# A nanobody against an Eisenbacteria Hpt domain-containing protein

The target was an Hpt domain-containing protein from Eisenbacteria bacterium: MDQSNTLIDHSHLEDVSGGDREFEAELMQEFVGSTPRLISDLAQAIVVGDVKRVEISSHTIKGSCRSLGAVLMADPCFQIEKAAREGSLENAPELLQQVQQQFDALCHYIERTWNVKAA

The starting binder was a 125-residue nanobody: QVQLQESGGGLVQPGGSLRLSCAASGLGDRKYNLGWFRQAPGKEREFVAMISRTGRSTDYADSVKGRFTISRDNGKNTVYLQMDSLKPEDTAVYYCAAARVIFAGGPISYEVSSWGQGTQVTVSS

Structure prediction before any mutation:
């Protein structure tokens, strides 16, 4: 499976969009525009050690990723959320780094594939 | 200015059908996701259905799936809600809405920029 199909599960995306390319572009534009603030909020919660804010913020990002089929980005968000629910932020900084790396890769892929630019 | 005018509401018996229409004006060159929300007395306004700007993607609340069908005619800038197998719990004021997609709390949802005035649907014996 090539890396483009792994970044976004296109079968899932088609289930959500009905194959409507213009609607997909709208979804992608909203995702790339809104997600940086959510990642920044998560990063801040990790720095200050606010376990509950970490759980909520990572849950929100995970949900957005899963709605688009962005499974590679969703996974580290889920790991942060699960650990925070158990009271631990021990691995959160490293997992956040994975979230940021996956978001950057995903934005590059989205821009190329749907002609959407990050705001 | 986007303006939305609903029509087609009324009184119907359980099991009956109604077709709502919403005429949109003031769109200019822009296409909008159009849809329907409803508000029963004493309750919060809730999502019913949305149709994408092209008309090819639709979304429904679980409570109406299989019974309601949203469609649009972009040539007339009109959106329709066909409501079949109506139940008393469908009684509400139905509002047409113009919206954009957002990710609120994770799942796809809609930020409404313009509302219609509403049309009453009453399902009663």
């Amino acid at each position: 499976m090539d890396q483009s199909n792994t970044l976004i599960d296109h079968s899932h995306l088609e289930d959500v969009s009905g194959g409507d390319r213009e609607f997909e572009a709208e979804l992608m534009q909203e995702f790339v525009g809104s997600t940086p603030r959510l990642i920044s909020d998560l990063a801040q919660a990790i720095v200050v050690g606010d376990v509950k804010r970490v759980e909520i913020s990572s849950h929100t990002i995970k949900g957005s990723c899963r709605s688009l089929g962005a499974v590679l980005m969703a996974d580290p968000c889920f790991q942060i959320e699960k650990a925070a629910r158990e009271g631990s932020l021990e691995n959160a900084p490293e997992l956040l780094q994975q979230v940021q790396q996956q978001f950057d890769a995903l934005c590059h892929y989205i821009e190329r594939t749907w002609n959407v630019k990050a705001a | 200015q986007v303006q939305l005018q609903e029509s087609g509401g009324g009184l119907v018996q359980p099991g009956g059908s109604l077709r709502l229409s919403c005429a949109a004006s003031g769109l200019g060159d822009r296409k909008y996701n159009l849809g329907w929300f409803r508000q029963a007395p004493g309750k919060e306004r809730e999502f019913v259905a949305m149709i994408s700007r092209t008309g090819r993607s639709t979304d429904y609340a679980d409570s109406v799936k299989g019974r309601f069908t949203i469609s649009r005619d972009n040539g007339k800038n009109t959106v329709y809600l066909q409501m079949d197998s109506l139940k008393p719990e469908d009684t509400a004021v139905y509002y047409c809405a113009a919206a954009r997609v957002i990710f609120a709390g994770g799942p796809i949802s809609y930020e409404v920029s313009s509302w219609g005035q509403g049309t009453q649907v009453t399902v009663s014996s």

The site was mostly helical, with acidic target residues (Asp20, Glu22, Glu26, Glu30) beside hydrophobic ones (Phe23, Leu27, Phe31, Leu68). The binder's CDR2 loop lay against the target's Asp20, Glu22 and Phe23, while CDR3 reached across Leu27 toward Ser64. Numbering is sequential along each chain and follows no antibody scheme. All structures and binding effects were predicted by computer, not measured.

## 1. S57R and V101Y

With S57R and V101Y, the binder ended up with far worse predicted binding than the starting design, which remained the incumbent. Binder Ser57 had rested on target Phe23, while binder Val101 lay against target Glu26 and Leu27. The candidate could not be placed reliably. A tyrosine may have been too bulky at 101, but neither change was tested alone.

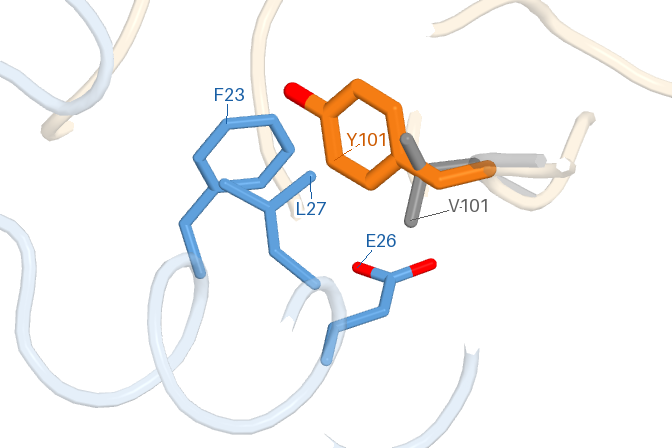
V101Y laid onto the earlier pose, with the old side chain gray, the new one orange, and target Phe23, Glu26 and Leu27 blue. Dashes in these pictures mark polar contacts in a single prediction; the description keeps to bonds found in a majority of the models.

## 2. T54S, F103A and G106T

The changes T54S, F103A and G106T were made, and the outcome was a steep decline in predicted binding. No dependable pose emerged. Binder Phe103 had nestled among target Leu27, Phe31 and Leu68, a space alanine probably could not fill. The other changes may also have disturbed hydrogen bonds, from binder Thr54 to target Asp20 and from binder Gly106 to target Ser64.

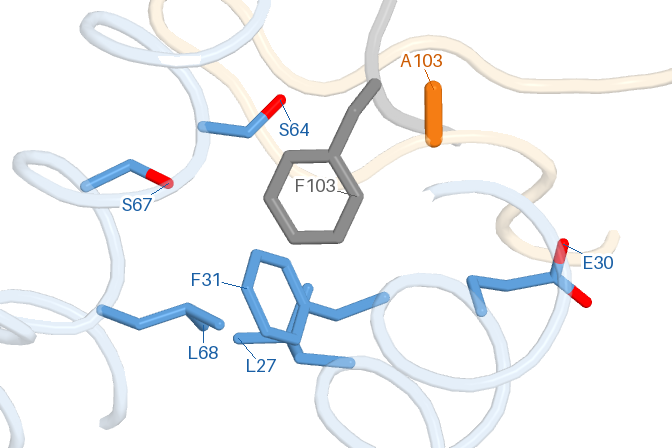
F103A with target Leu27, Phe31 and Leu68.

## 3. R56K and S57R

The R56K and S57R substitutions enhanced predicted affinity, and this candidate became the incumbent. Binder Lys56 lay against target Asp20, as the arginine had. Binder Arg57 kept the contact with target Phe23, reached Ser17 and hydrogen-bonded to the Val16 backbone. Elsewhere, binder Gly106 switched its hydrogen bond from target Ser64 to Ser67, and binder Ile108 lost touch with that same Ser67.

Arginine's longer reach plausibly explained the gain, although it was not isolated. The result also made V101Y the likelier problem in the first candidate.

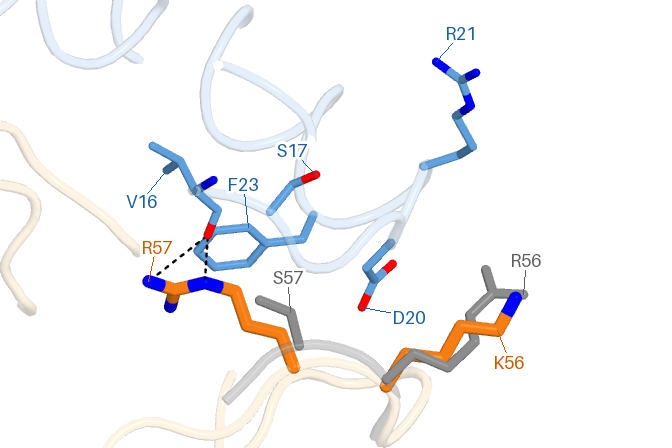
S57R and R56K with target Val16, Ser17, Asp20 and Phe23.

## 4. A104V, S109G and S113K

The A104V, S109G and S113K candidate was assessed, and the predicted effect was beneficial. It became the incumbent. None of these CDR3 positions touched the target consistently, before or after. However, binder Lys31 gained a salt bridge to target Glu22, and binder Arg53 settled against the same glutamate. The effect may have been indirect, through loop shape or added positive charge; the contacts did not show how.

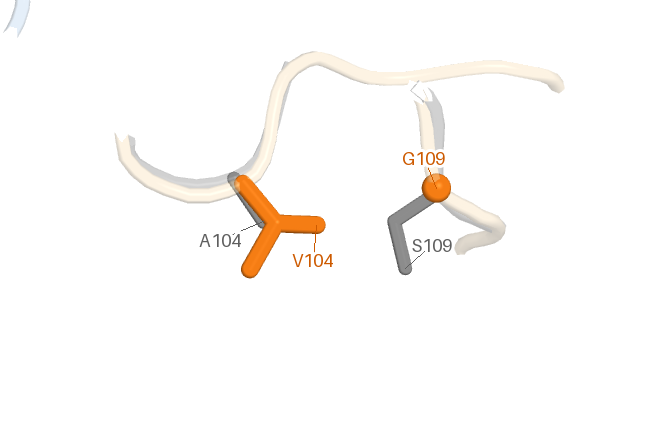
A104V and S109G, with no target residue near enough to draw.

## 5. S52T and F103Y

The binder was modified through S52T and F103Y, and its predicted affinity fell sharply. Binder Thr52 preserved serine's contacts with target Asp20 and Phe23. Binder Tyr103 kept most of the ring's neighbours but exchanged packing against target Leu27 for a hydrogen bond to its backbone. Binder Lys31 also lost its salt bridge. Burying a hydroxyl may have cost more than the new bond repaid, though threonine's extra methyl could have contributed.

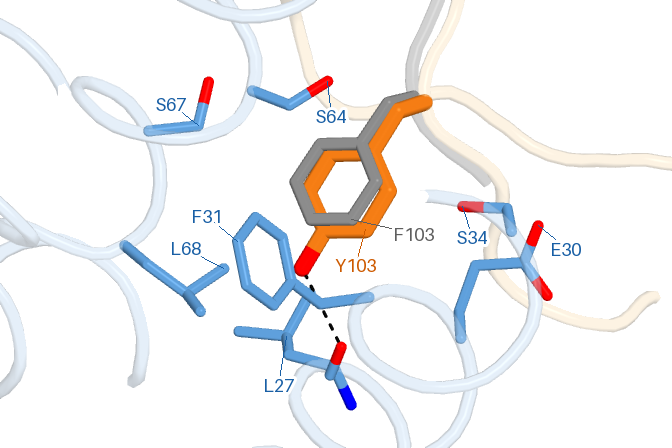
F103Y with target Leu27, Glu30, Phe31 and Leu68.

## 6. R53Y, R57W and G105T

The computation for R53Y, R57W and G105T gave much weaker binding. Binder Arg53 had formed a salt bridge with target Glu22, which tyrosine only grazed. Binder Trp57 reproduced arginine's contacts, including the bond to target Val16, and binder position 105 stayed at the fringe. The lost charge pair was therefore the most evident suspect.

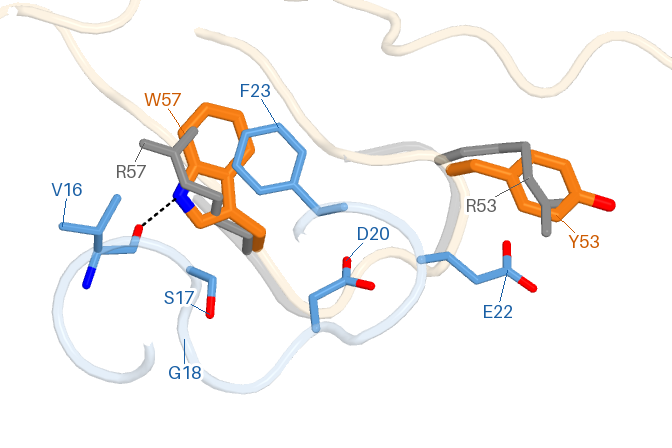
R57W and R53Y with target Val16, Ser17, Glu22 and Phe23.

## 7. R57N and I102V

As for R57N and I102V, the binder ended up binding worse in the model. Binder Asn57 touched target Ser17, Asp20 and Phe23 but made no bond to the Val16 backbone, presumably being too short. Binder Val102 still met target Glu30, yet its neighbours loosened: binder Val101 left target Phe23, and binder Phe103 left target Leu27.

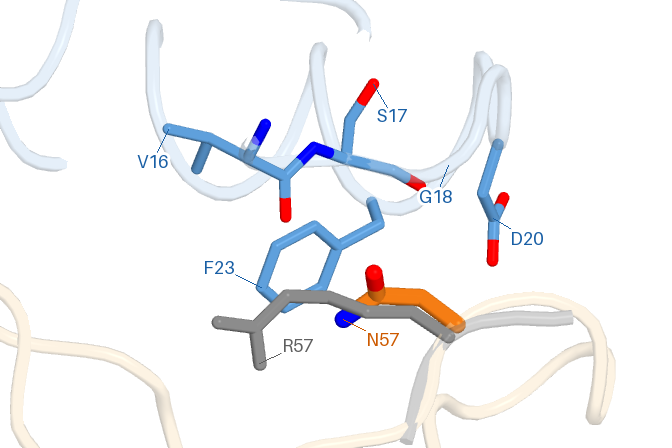
R57N with target Val16, Ser17, Asp20 and Phe23.

## 8. S52D, F103I and I108E

Next came S52D, F103I and I108E, and the outcome was a large predicted decline. There was no trustworthy pose, so only the old contacts offered clues. S52D put an acid where the binder had hydrogen-bonded to target Asp20, I108E put another where it had leaned on target Leu27, and F103I removed the aromatic ring. Any of these could have hurt.

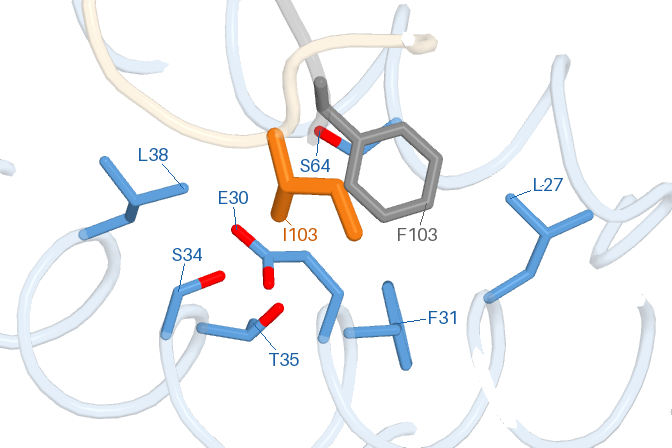
F103I with target Leu27, Glu30, Phe31 and Ser64.

## 9. K31I and R57S

The K31I and R57S substitutions reduced predicted affinity. Binder Ile31 still touched target Glu22 but could not pair with its charge, and binder Arg53 lost its packing there. Binder Ser57 retained target Ser17 and Phe23 without the bond to Val16. Simple contact apparently did not replace the polar interactions.

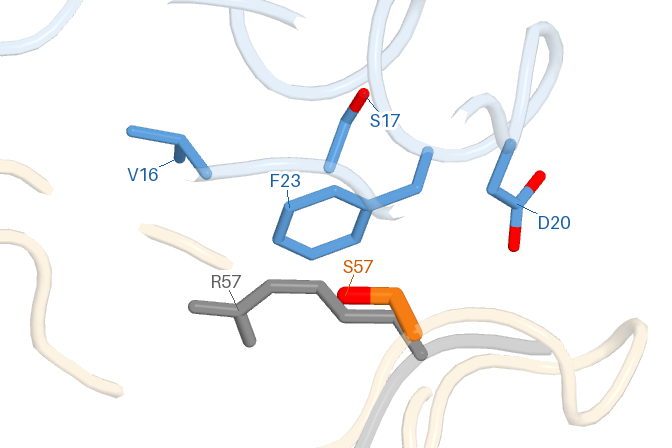
R57S with target Val16, Ser17 and Phe23.

## 10. R30S and R57N

For the R30S and R57N candidate, the computed verdict was detrimental. Binder position 30 had no lasting target contact in either form, and binder Asn57 again missed the backbone of target Val16. Binder Lys31 also came away from target Glu22, and binder Arg53 lost its packing there. Removing positive charge near this acidic surface may have compounded the missing hydrogen bond.

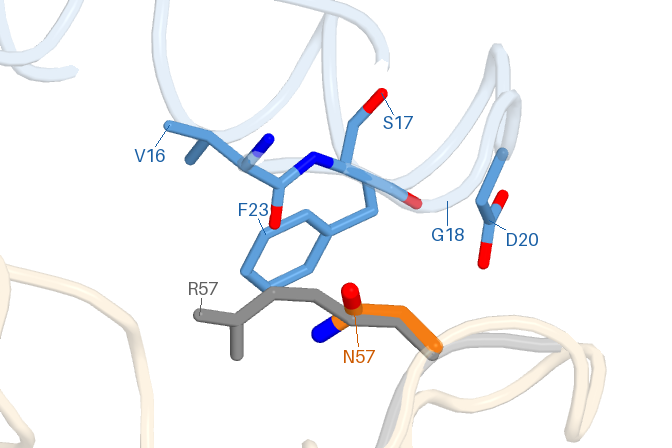
R57N beside target Val16, Ser17, Gly18 and Phe23.

## 11. S52D, R53K and R57Y

When the binder was altered through S52D, R53K and R57Y, its modelled affinity fell a long way. Binder Asp52 set a negative charge beside target Asp20, replacing a hydrogen bond with likely repulsion. Binder Lys53 scarcely reached target Glu22, suggesting that charge alone could not stand in for arginine. Binder Tyr57 lacked the bond to target Val16, and binder Lys31 lost its salt bridge too.

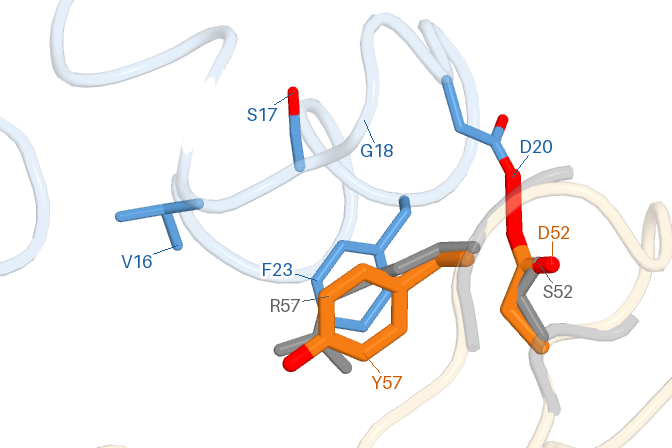
R57Y and S52D with target Val16, Asp20 and Phe23.

## 12. F103Q and I108T

Much weaker binding was computed for F103Q and I108T. Binder Gln103 kept target Ser67 and Leu68 but gave up Leu27, Glu30, Phe31 and Ser64. Binder Thr108 held target Leu27 and lost Ser67, and contacts around target Glu22 thinned as well. A flexible polar amide was probably a poor substitute for a flat hydrophobic ring.

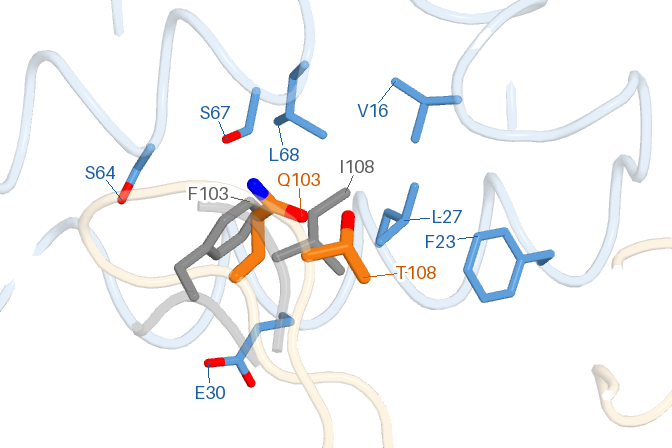
F103Q and I108T with target Leu27, Glu30, Ser67 and Leu68.

## 13. K31Q, R57S and G106L

With K31Q, R57S and G106L, predicted binding ended up far worse. Binder Gln31 let go of target Glu22, and binder Ser57 lost target Val16 and Ser17. Binder Leu106 lacked glycine's backbone hydrogen bond to target Ser67, perhaps because a side chain kept the loop from approaching closely. Binder Ile102 also left target Glu30. A salt bridge gained between binder Arg53 and target Glu26 evidently did not compensate.

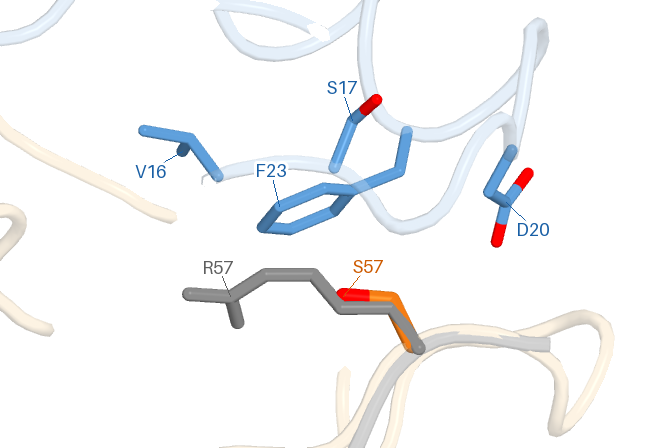
R57S beside target Val16, Ser17, Asp20 and Phe23.

## 14. K56S, F103V and G105N

The changes K56S, F103V and G105N were introduced, and predicted binding declined greatly. Hydrogen bonds appeared from binder Ser56 to target Asp20 and from binder Asn105 to target His59, and binder Ile108 reached target Val16. Binder Val103, however, retained only target Leu27 and Glu30. The packing lost with the ring, possibly along with the lysine's charge, seemed to outweigh those additions.

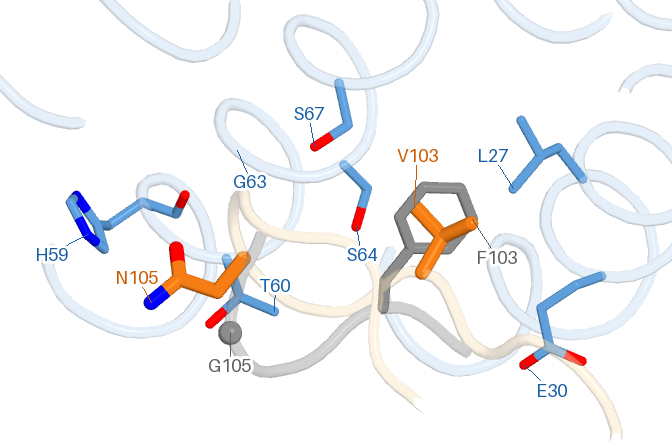
F103V and G105N with target Leu27, Glu30, His59 and Thr60.

## 15. V101K and P107Y

The V101K and P107Y substitutions greatly reduced predicted affinity. The model found no convincing placement. Binder Val101 had fitted against target Phe23, Glu26 and Leu27, whereas binder Pro107 only brushed target Ser67. As with tyrosine earlier, a larger residue at 101 may not have fitted, although losing proline could also have reshaped the loop.

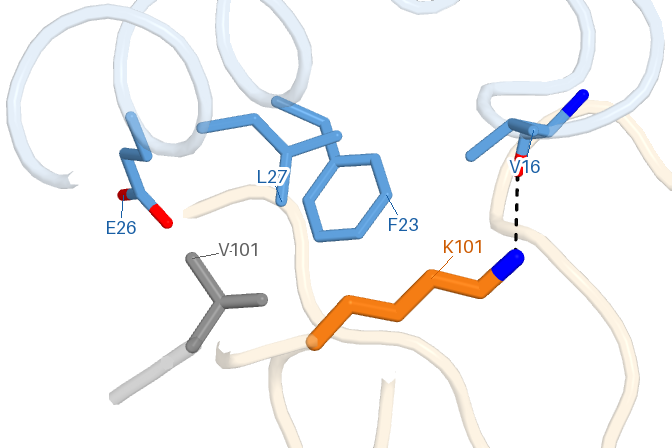
V101K with target Phe23, Glu26 and Leu27.

## 16. G105Q and P107K

For G105Q and P107K, the computation gave tighter binding, and this candidate became the incumbent. Binder Gln105 and Lys107 stayed peripheral, skimming target Thr60 and Ser67 respectively. Between them, binder Gly106 regained its backbone bond with target Ser64 while keeping the one to Ser67, although binder Phe103 no longer touched that latter serine. The pair may have helped by seating the loop's backbone better.

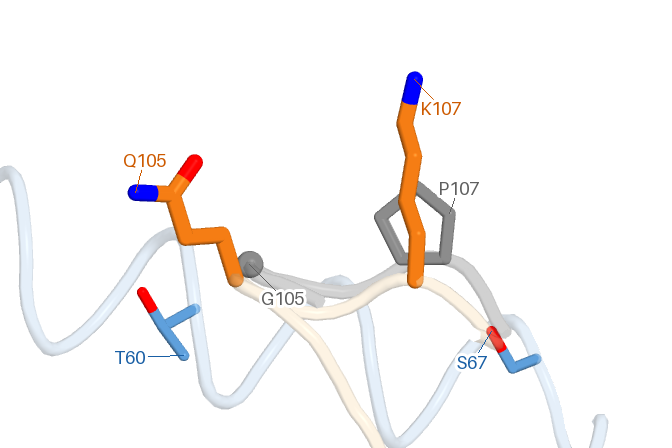
G105Q and P107K with target Thr60 and Ser67.

## 17. K56L, V101A and I102W

As for K56L, V101A and I102W, the binder was predicted to bind far worse than the new incumbent. Binder Leu56 and Trp102 kept their predecessors' contacts with target Asp20 and Glu30. Binder Ala101 retained its backbone bond to target Glu26 but lost Leu27, and binder Ser52 slipped off target Phe23. Poorer packing and a lost positive charge may have contributed, but these modest shifts did not fully explain so large a drop.

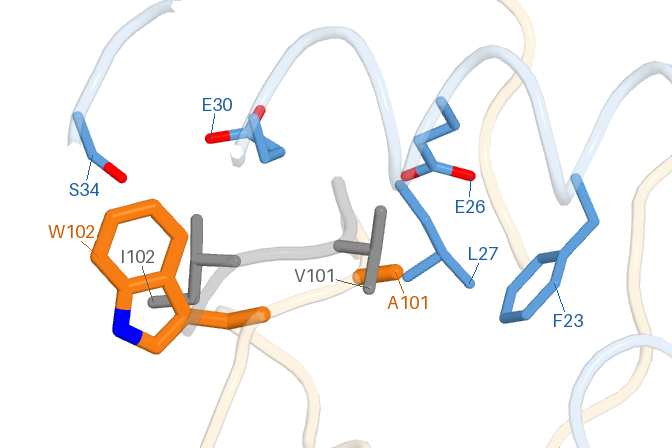
V101A and I102W with target Phe23, Glu26, Leu27 and Glu30.

## What this target wanted from a binder

The best design was candidate 16, which carried R56K, S57R, A104V, G105Q, P107K, S109G and S113K. It was predicted to bind far better than the start, with a confidently modelled interface.

Its sequence was: QVQLQESGGGLVQPGGSLRLSCAASGLGDRKYNLGWFRQAPGKEREFVAMISRTGKRTDYADSVKGRFTISRDNGKNTVYLQMDSLKPEDTAVYYCAAARVIFVQGKIGYEVKSWGQGTQVTVSS

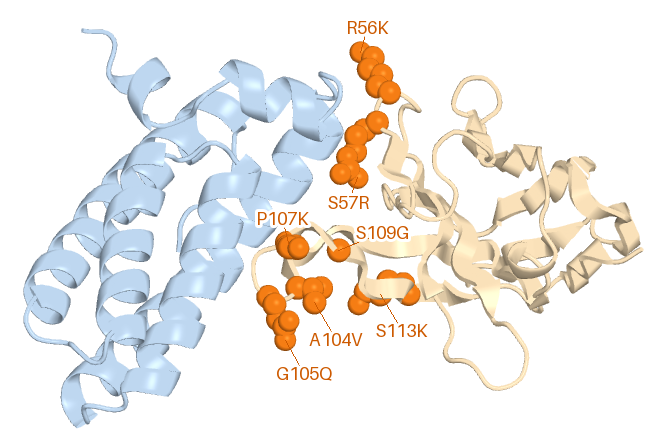
The final complex, with the target pale blue, the binder pale orange and the side chains that differ from the start as orange spheres.

Because changes always came in groups, the preferences at single positions remain inferences. In CDR3, the predictions favored phenylalanine at binder position 103, against target Leu27, Phe31 and Leu68, supported by a compact valine at binder position 101 and isoleucines at 102 and 108. Every candidate that replaced binder Phe103 or Val101 fared far worse. Glycine suited binder position 106, where the backbone bonded to target Ser64 and Ser67.

Along the acidic edge, the predictions favored positive charges and small hydrogen-bond donors. Binder Lys31 and Arg53 paired with target Glu22, binder Asn33 bonded to target Glu26, and binder Ser52, Thr54 and Lys56 surrounded target Asp20. Binder position 57 did best with arginine, long enough to reach the backbone of target Val16.

The predictions argued against placing an acid beside target Asp20, stripping positive charge from that edge, or trading hydrophobic packing for extra hydrogen bonds. They left room for change at peripheral CDR3 positions, where gains came with the central side chains intact.